Mutating a nanobody against a PTS system transporter subunit IIA

A glutamate at the end of a helix stands out in this site, offering the nanobody both its charged side chain and its backbone. It belongs to the target, a PTS system transporter subunit IIA from Lactobacillaceae. All structures and binding outcomes here are computed predictions, not measurements.

Target sequence: MFIKERTDLNEVNVTTDVHTDVAVPAEKHAALGTIATILSTNRPISADELRDNLIAREDESSTGFGNGVAIPHAKVNGLTEPFVGVVTFKQPVAWDSLDGQPVSIAIVLVMPDQNGADKLHLKMLSKLARKLMDDDFIKALKDAQHDGSQMTKVLDRVL

Starting nanobody: EVQLVESGGGLVQPGGSLRLSCAASGFTLSKYYMSWVRQAPGKGLEWIGRISSRGRTKYNPSLESLVTISRDNSKNTLYLQMNSLRAEDTATYYCARHLAVVDYDSPEYFDYWGQGTTVTVSS

The two are predicted to dock like this:
């Protein structure tokens, strides 16, 4: 009954993987490479594929939302369920963000490259984008920038 | 304030060509995904195509051979070139800005729309 009702509402489990205060290269593409290596660790996905797909998406338009936050996203082979990786940086990185500010918090959406995943991708991305317009949410993210368990709780409010 | 203003619509004969313009103000157009969408009389919205900040375009496959999206960053203006127009292309044409960072083509996620410009294809 419970599982059937949630399936009818198209809800899926989304795990959150948080890495705080990561030293990344000071250039956006190289930083995405470090992010891809971190987030592919202990998963059945290729770090090179994830890096290339994150960079390809970034090259279409910056994922730098503003207020120090970027939302890189990509599909990758090997996943059965989507996950969210949060990587916060020791030093801000220029990201061509909408407000011109550098990025210190990357919220990375990693999706299966499978049929039926696009609707979930759109839902997750859109919910996050709308929440990033909320100043209280931005403050909560920045307050949690150095605390992985606090960051997980902040993301649970959206996902 | 964010504004999008379409122009260039009008009456055109079948087989003709038309270029629509969308003048943007209150934001830098090239920092967003931008789309063209149309609505024929009595019909739903039909997505035409989009352009990314880097100038990469994607089109509705059914319209791909008829349309070209471009922009002029110095004028903060988006364009839709339409060729070989048919009576079925009669519609109101809108430009729309995507919600920030959202690269999906679903109109419920476009946060600003122009008022539209009407194209009538008739002999």
């Amino acid at each position: 009954m419970f599982i059937k009702e949630r399936t009818d509402l198209n809800e899926v489990n989304v795990t959150t993987d948080v890495h705080t205060d990561v030293a990344v290269p000071a250039e956006k593409h190289a930083a995405l490479g470090t992010i891809a290596t971190i987030l592919s660790t202990n998963r059945p996905i290729s770090a090179d594929e994830l890096r290339d797909n994150l960079i390809a998406r970034e090259d279409e338009s910056s994922t730098g939302f503003g207020n120090g936050v970027a939302i890189p996203h990509a599909k990758v082979n090997g996943l059965t369920e989507p996950f969210v990786g949060v990587v916060t940086f020791k030093q801000p990185v220029a990201w061509d963000s909408l407000d011109g500010q550098p990025v210190s918090i990357a919220i990375v959406l990693v999706m299966p490259d499978q049929n039926g995943a696009d609707k979930l991708h759109l839902k997750m991305l859109s919910k996050l984008a709308r929440k990033l317009m909320d100043d209280d949410f931005i403050k909560a993210l920045k307050d949690a920038q150095h605390d992985g368990s606090q960051m997980t709780k902040v993301l649970d409010r959206v996902l | 304030e964010v504004q999008l203003v379409e122009s260039g619509g009008g009456l055109v004969q079948p087989g003709g060509s038309l270029r629509l313009s969308c003048a943007a103000s209150g934001f830098t157009l090239s920092k967003y995904y931008m789309s063209w969408v149309r609505q024929a009389p009595g019909k739903g919205l039909e997505w035409i195509g989009r352009i990314s900040s880097r100038g990469r375009t994607k089109y509705n496959p059914s319209l791909e051979s008829l349309v070209t999206i471009s922009r002029d960053n110095s004028k903060n203006t988006l364009y839709l070139q339409m060729n070989s127009l048919r009576a079925e292309d009669t519609a109101t044409y809108y430009c729309a800005r995507h919600l920030a960072v959202v690269d999906y083509d679903s109109p419920e996620y476009f946060d600003y729309w122009g008022q539209g410009t009407t194209v009538t294809v008739s002999s």

Numbering is sequential along each chain, without an antibody scheme. The glutamate is target E60, and the binder's CDR2 gathers around it. CDR1 reaches target L98, while CDR3 spans target R57, F65, I71 and the helical stretch from D118 to R130. All mutations are in the binder, and each design builds on the best design so far.

The first design carries R54Y, and predicted binding is improved. The CDR2 arginine lies against target D59 and E60, with a backbone hydrogen bond to E60. Tyrosine keeps these contacts, spreads onto target S61, S62 and D96, and hydrogen-bonds to D96. This broader fit probably outweighs the contacts that binder S53 gives up. R54Y is carried forward.

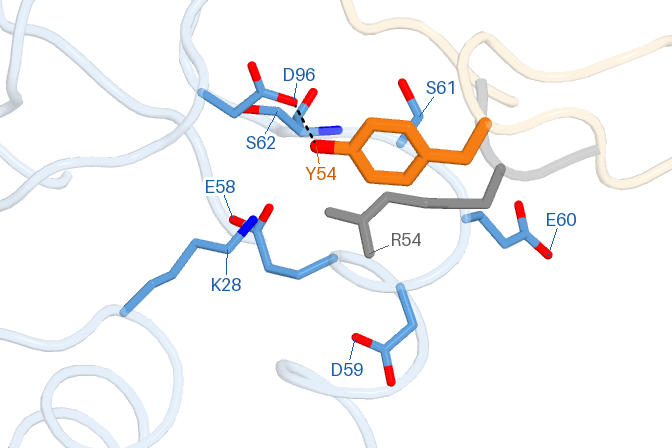
R54Y is shown near target D59, E60, S61, S62 and D96, with the old side chain gray, the new one orange and target residues blue. The close-ups each come from a single predicted structure, whose polar contacts are dashed; the text counts only contacts that most of the models share.

Y104F is predicted to weaken binding greatly. The CDR3 tyrosine rests on target D118, H121, L122 and L125 and hydrogen-bonds to H121. Phenylalanine lacks only the hydroxyl, yet the nanobody cannot be placed reliably, so the contacts leave the size of the drop unexplained.

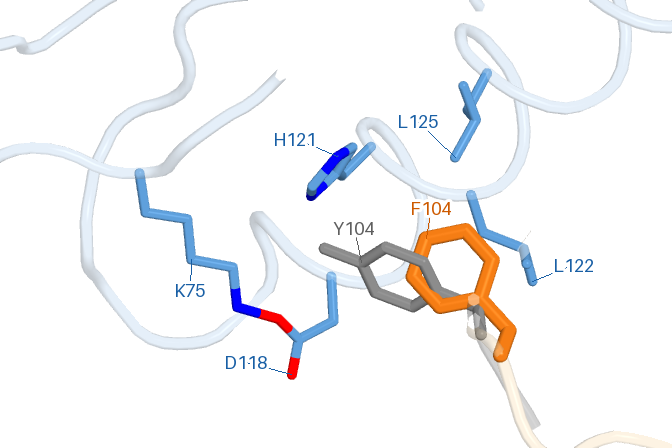
Y104F is shown beside target D118, H121, L122 and L125.

With S52N+S53G+Y54R, all in CDR2, predicted binding is reduced. N52 loses serine's hydrogen bond to the target E60 backbone, G53 trades a bond to target S61 for a backbone bond to E60, and R54 gives up target S61, S62 and D96. Binder R50 also loses its salt bridge to E60. Undoing the tyrosine plausibly contributes, but the effects cannot be separated.

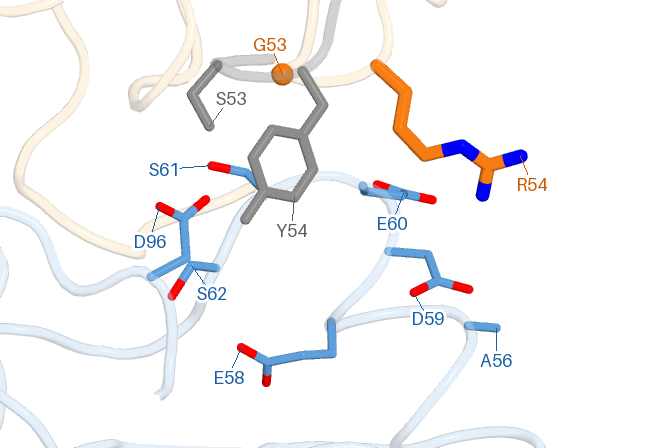
Y54R and S53G appear with target E60, S61, S62 and D96.

R50K+S106T+Y109R is far inferior by the score. Beforehand, binder R50 pairs with target E60, while in CDR3 S106 grazes target L122 and Y109 lies across L122, S126 and R130. The variant has no dependable pose, and no single mutation can be blamed.

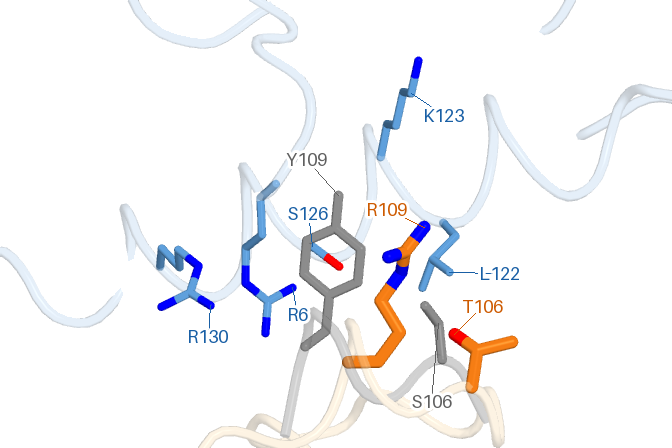
Y109R and S106T are drawn near target L122, S126 and R130.

S52T is predicted to destabilize the complex severely. Binder S52 sits against target E60 and hydrogen-bonds to its backbone. Threonine retains a hydroxyl but adds a methyl group, which may crowd this close approach, although the variant's placement is too uncertain to confirm it.

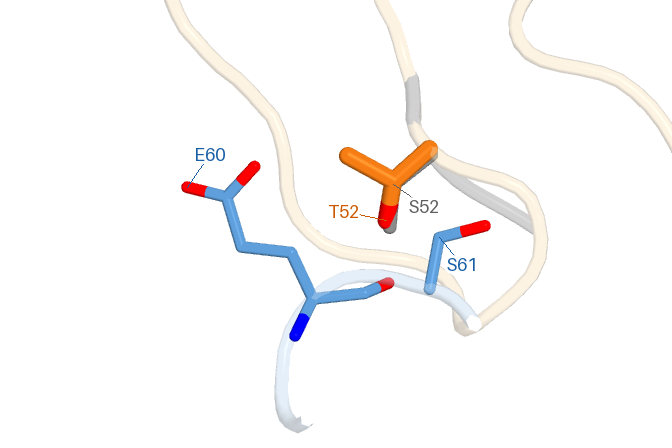
S52T is laid onto the earlier design's pose, beside target E60 and S61.

For V102Y+Y104L+E108H, predicted binding is sharply reduced. In CDR3, V102 touches target L125, Y104 covers the neighbouring helical surface, and E108 just brushes target R130. No reliable arrangement emerges afterwards. Added bulk at 102 and a missing ring at 104 are both possible causes.

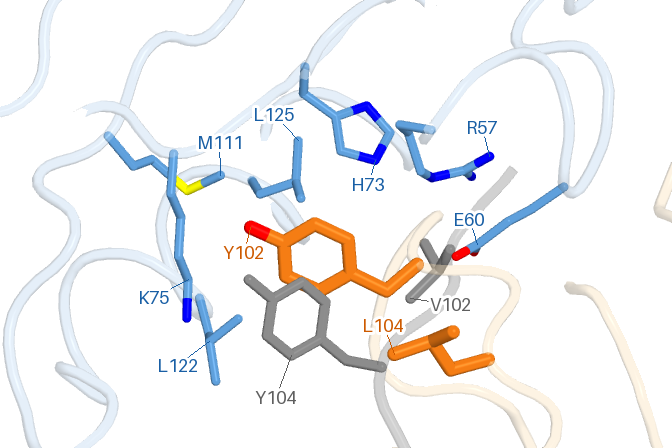
V102Y and Y104L are shown among target R57, H73, L122 and L125.

V101P is predicted to weaken binding substantially. This CDR3 valine nestles against target T63, F65 and I71, and its backbone hydrogen-bonds to target R57. Proline's ring constrains the backbone and may fit this largely nonpolar patch less well, though there is no trustworthy pose to inspect.

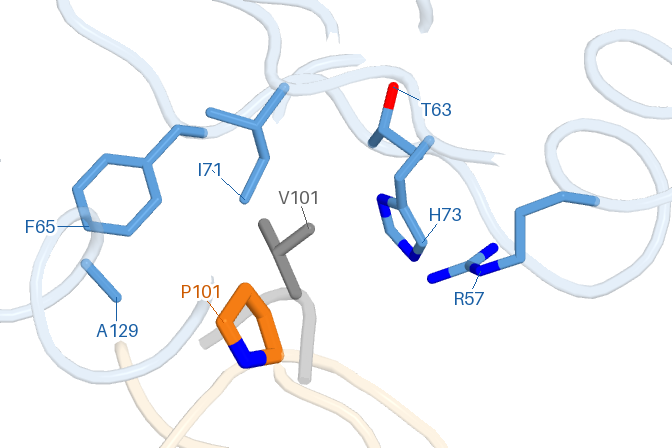
V101P appears with target R57, T63, F65 and I71.

V101I leaves predicted binding essentially unchanged. Isoleucine preserves the bond to target R57 and the packing against T63 and F65, but loses I71. The patch seems to accept another branched hydrophobic residue without rewarding the extra carbon, and valine stays.

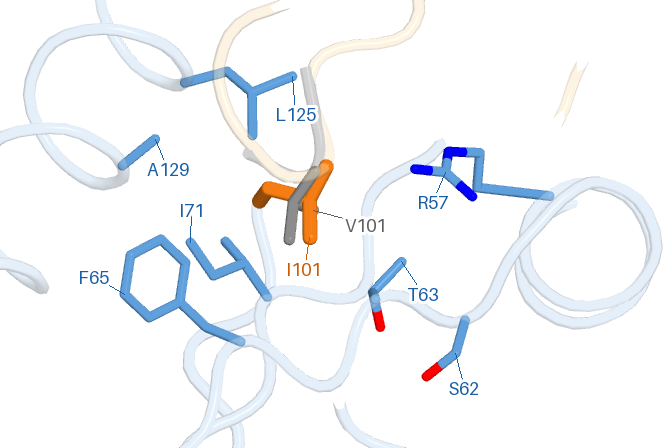
V101I appears with target R57, T63, F65 and I71.

Y32M+Y54H+L99Y is markedly inferior by the score. It alters every CDR: binder Y32 on target L98, Y54 between target E60 and D96, and L99 on target S126, A129 and R130. The resulting complex is too uncertain to show which disturbance matters.

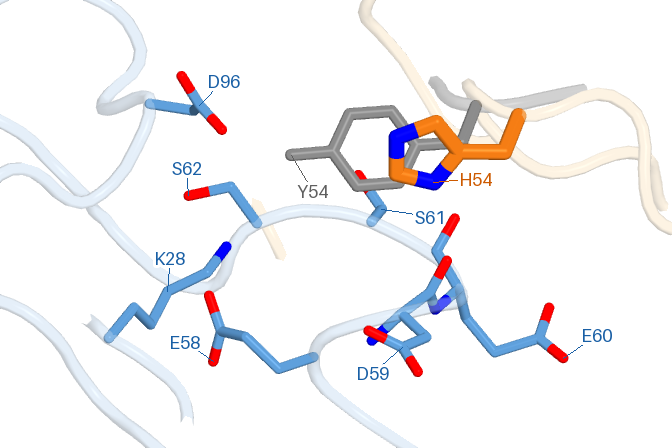
Y54H is drawn beside target D59, E60, S61, S62 and D96.

With V101H, predicted binding is greatly reduced. Valine's contacts with target T63, F65 and I71 give way to an unresolved binding position. A larger, polar ring is probably a poor match for a patch that accepts valine and isoleucine.

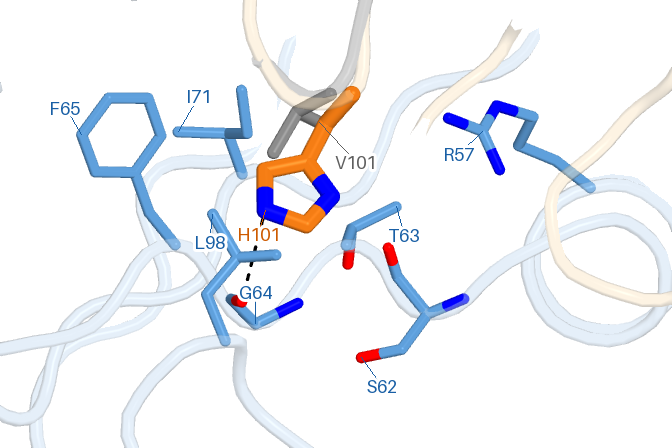
V101H is shown among target R57, T63, G64, F65 and I71.

K31V+S53Y+Y54R is predicted to destabilize the complex strongly. It replaces binder K31, which hydrogen-bonds to the target L98 backbone, S53, which bonds to target S61, and Y54, which bonds to target D96. Lost bonds or crowding at 53 could be responsible, but no credible pose is available to decide.

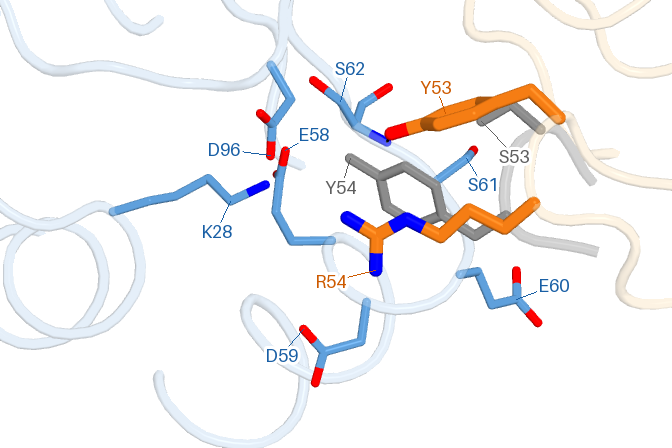
Y54R and S53Y appear near target E60, S61, S62 and D96.

L99I is far inferior by the score. The CDR3 leucine leans on target S126, A129 and R130, whereas the isoleucine variant cannot be positioned with confidence. These side chains are equal in size, so branching closer to the backbone may be what suits this helix poorly. The best design so far still carries only R54Y.

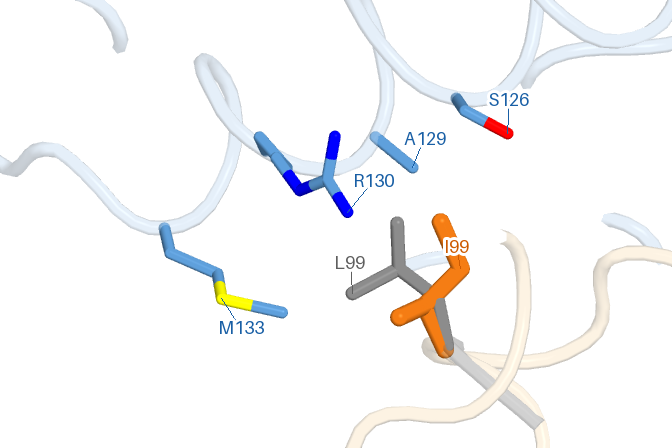
L99I is laid onto the earlier design's pose, near target S126, A129, R130 and M133.

S53G on its own is predicted to strengthen binding. Serine's hydrogen bond to target S61 is replaced by a bond between the glycine and target E60 backbones. Binder K31 also exchanges its bond to target L98 for bonds to the D96 and S97 backbones and a salt bridge with D96. Glycine's small size and flexibility probably let CDR2 settle more closely. S53G is kept, showing that a losing combination, here S52N+S53G+Y54R, can conceal a useful mutation.

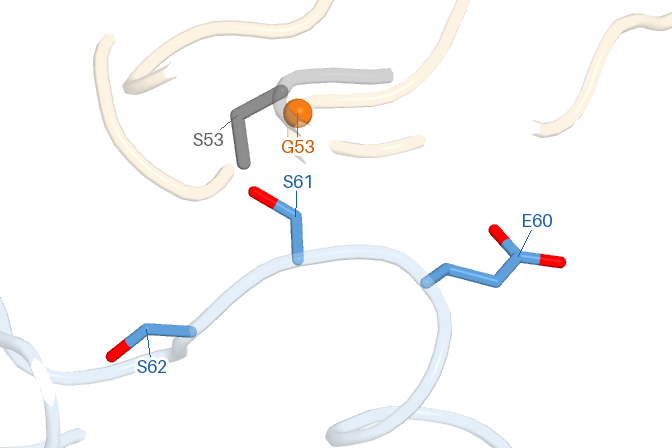
S53G is shown beside target E60, S61 and S62.

Y104F, now tried on top of R54Y+S53G, leaves predicted binding about the same. Phenylalanine loses the hydrogen bond to target H121 but still lies against D118, H121 and L122, and adds L125. The hydroxyl therefore looks dispensable here, and the earlier drop may depend on the surrounding sequence or on uncertainty in the prediction. This design is not adopted.

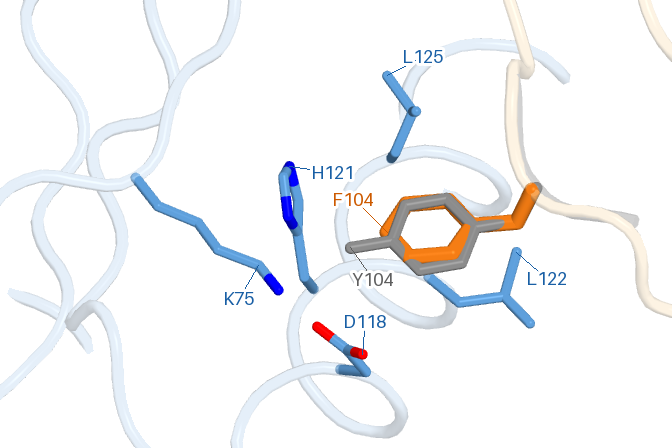
Y104F is drawn with target D118, H121, L122 and L125.

With Y33D+Y104F+Y109G, predicted binding is improved. In CDR1, Y33 touches target R57 and S61 and hydrogen-bonds to E60, whereas the shorter aspartate bonds to S61. F104 covers target D118, H121, L122 and L125, and G109 only skims L122 and S126, leaving R130. Binder R50 loses its salt bridge to target E60, and K31 its bonds to the target backbone. These changes are mostly losses and do not readily explain the gain. Since Y104F alone is neutral, removing bulk at 33 or 109 may ease the fit, but neither is tested separately. All three mutations are carried forward.

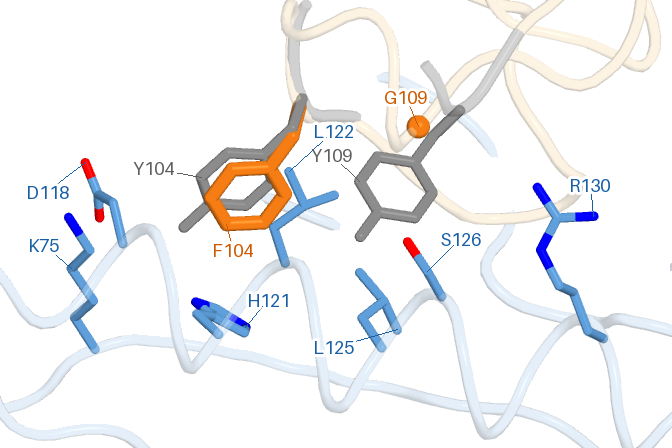
Y104F and Y109G appear along target D118, H121, L122, L125, S126 and R130.

S52H+Y54H+F104G is predicted to weaken binding greatly. H52 still touches target E60 but loses the hydrogen bond to its backbone. H54 retains only packing against target E60 and S61, and G104 has no lasting contact where phenylalanine covered the helix. Loosening CDR2 and CDR3 together likely accounts for the decline.

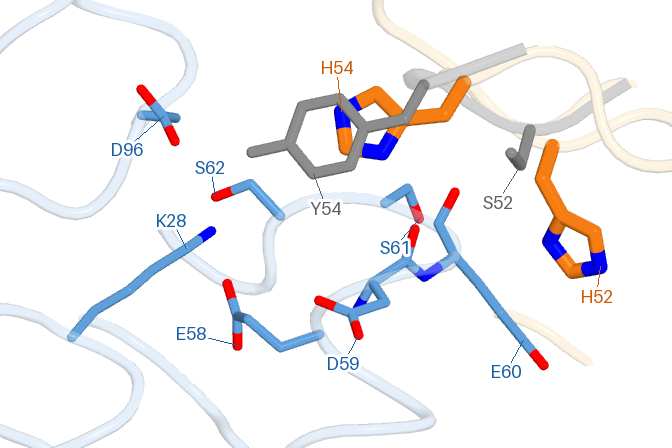
Y54H and S52H are shown near target D59, E60, S61 and D96.

V101P, made in this newer background, is far inferior by the score. Proline keeps the backbone hydrogen bond to target R57 and the contacts with T63 and I71, but both it and binder A100 lose target F65. That suggests the trouble lies in packing against F65 rather than in hydrogen bonding, and valine is retained.

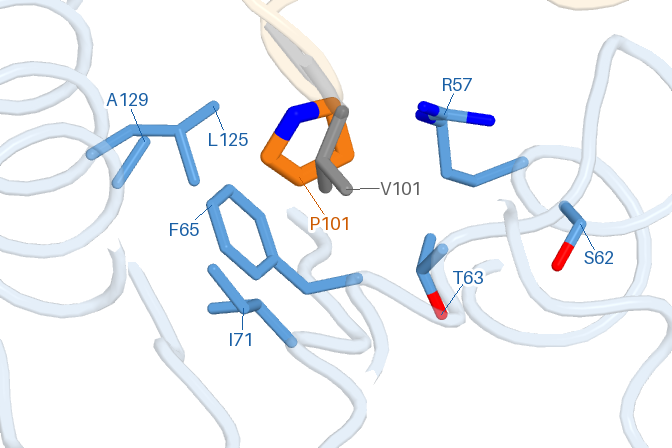
V101P is drawn among target R57, T63, F65 and I71.

The best design overall is Y33D+S53G+R54Y+Y104F+Y109G. Its predicted binding is greatly improved over the start, and its interface is modelled with confidence.

Final nanobody: EVQLVESGGGLVQPGGSLRLSCAASGFTLSKYDMSWVRQAPGKGLEWIGRISGYGRTKYNPSLESLVTISRDNSKNTLYLQMNSLRAEDTATYYCARHLAVVDFDSPEGFDYWGQGTTVTVSS

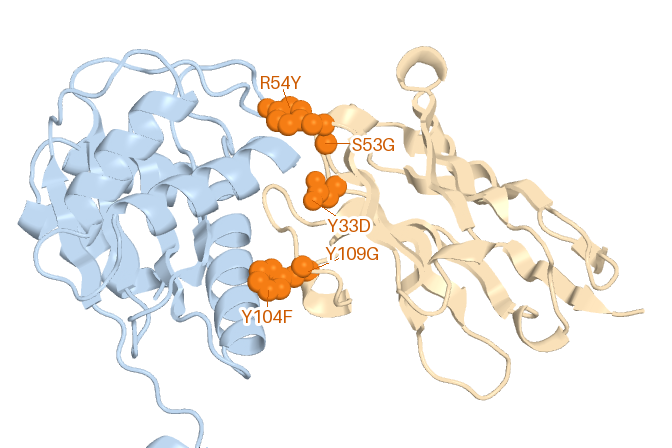
The whole final complex is shown with the target pale blue, the binder pale orange and side chains that differ from the start as orange spheres.

The predictions favor a binder whose CDR2 fits closely against the backbone of target E60: serine at 52 for a compact hydrogen bond, glycine at 53, and tyrosine at 54 to reach across to target D96. In CDR1, binder K31 and Y32 rest on target L98. Aspartate at 33, bonded to target S61, and glycine at 109 are supported only as a set with F104, and that set does without the salt bridge from binder R50.

In CDR3, the predictions favor leucine at 99 against target S126 and R130, valine or isoleucine at 101 against target T63 and F65, and an aromatic ring at 104 over target H121 and L122. Binder A100 and V102 add nonpolar contacts, while D103 pairs with target R57 and hydrogen-bonds to H73, though none of these is mutated alone. The clearest things to avoid are threonine at 52, isoleucine at 99, and proline or histidine at 101. Combined mutations also argue, less firmly, against larger residues at 52 and 53, histidine at 54 and removing the ring at 104.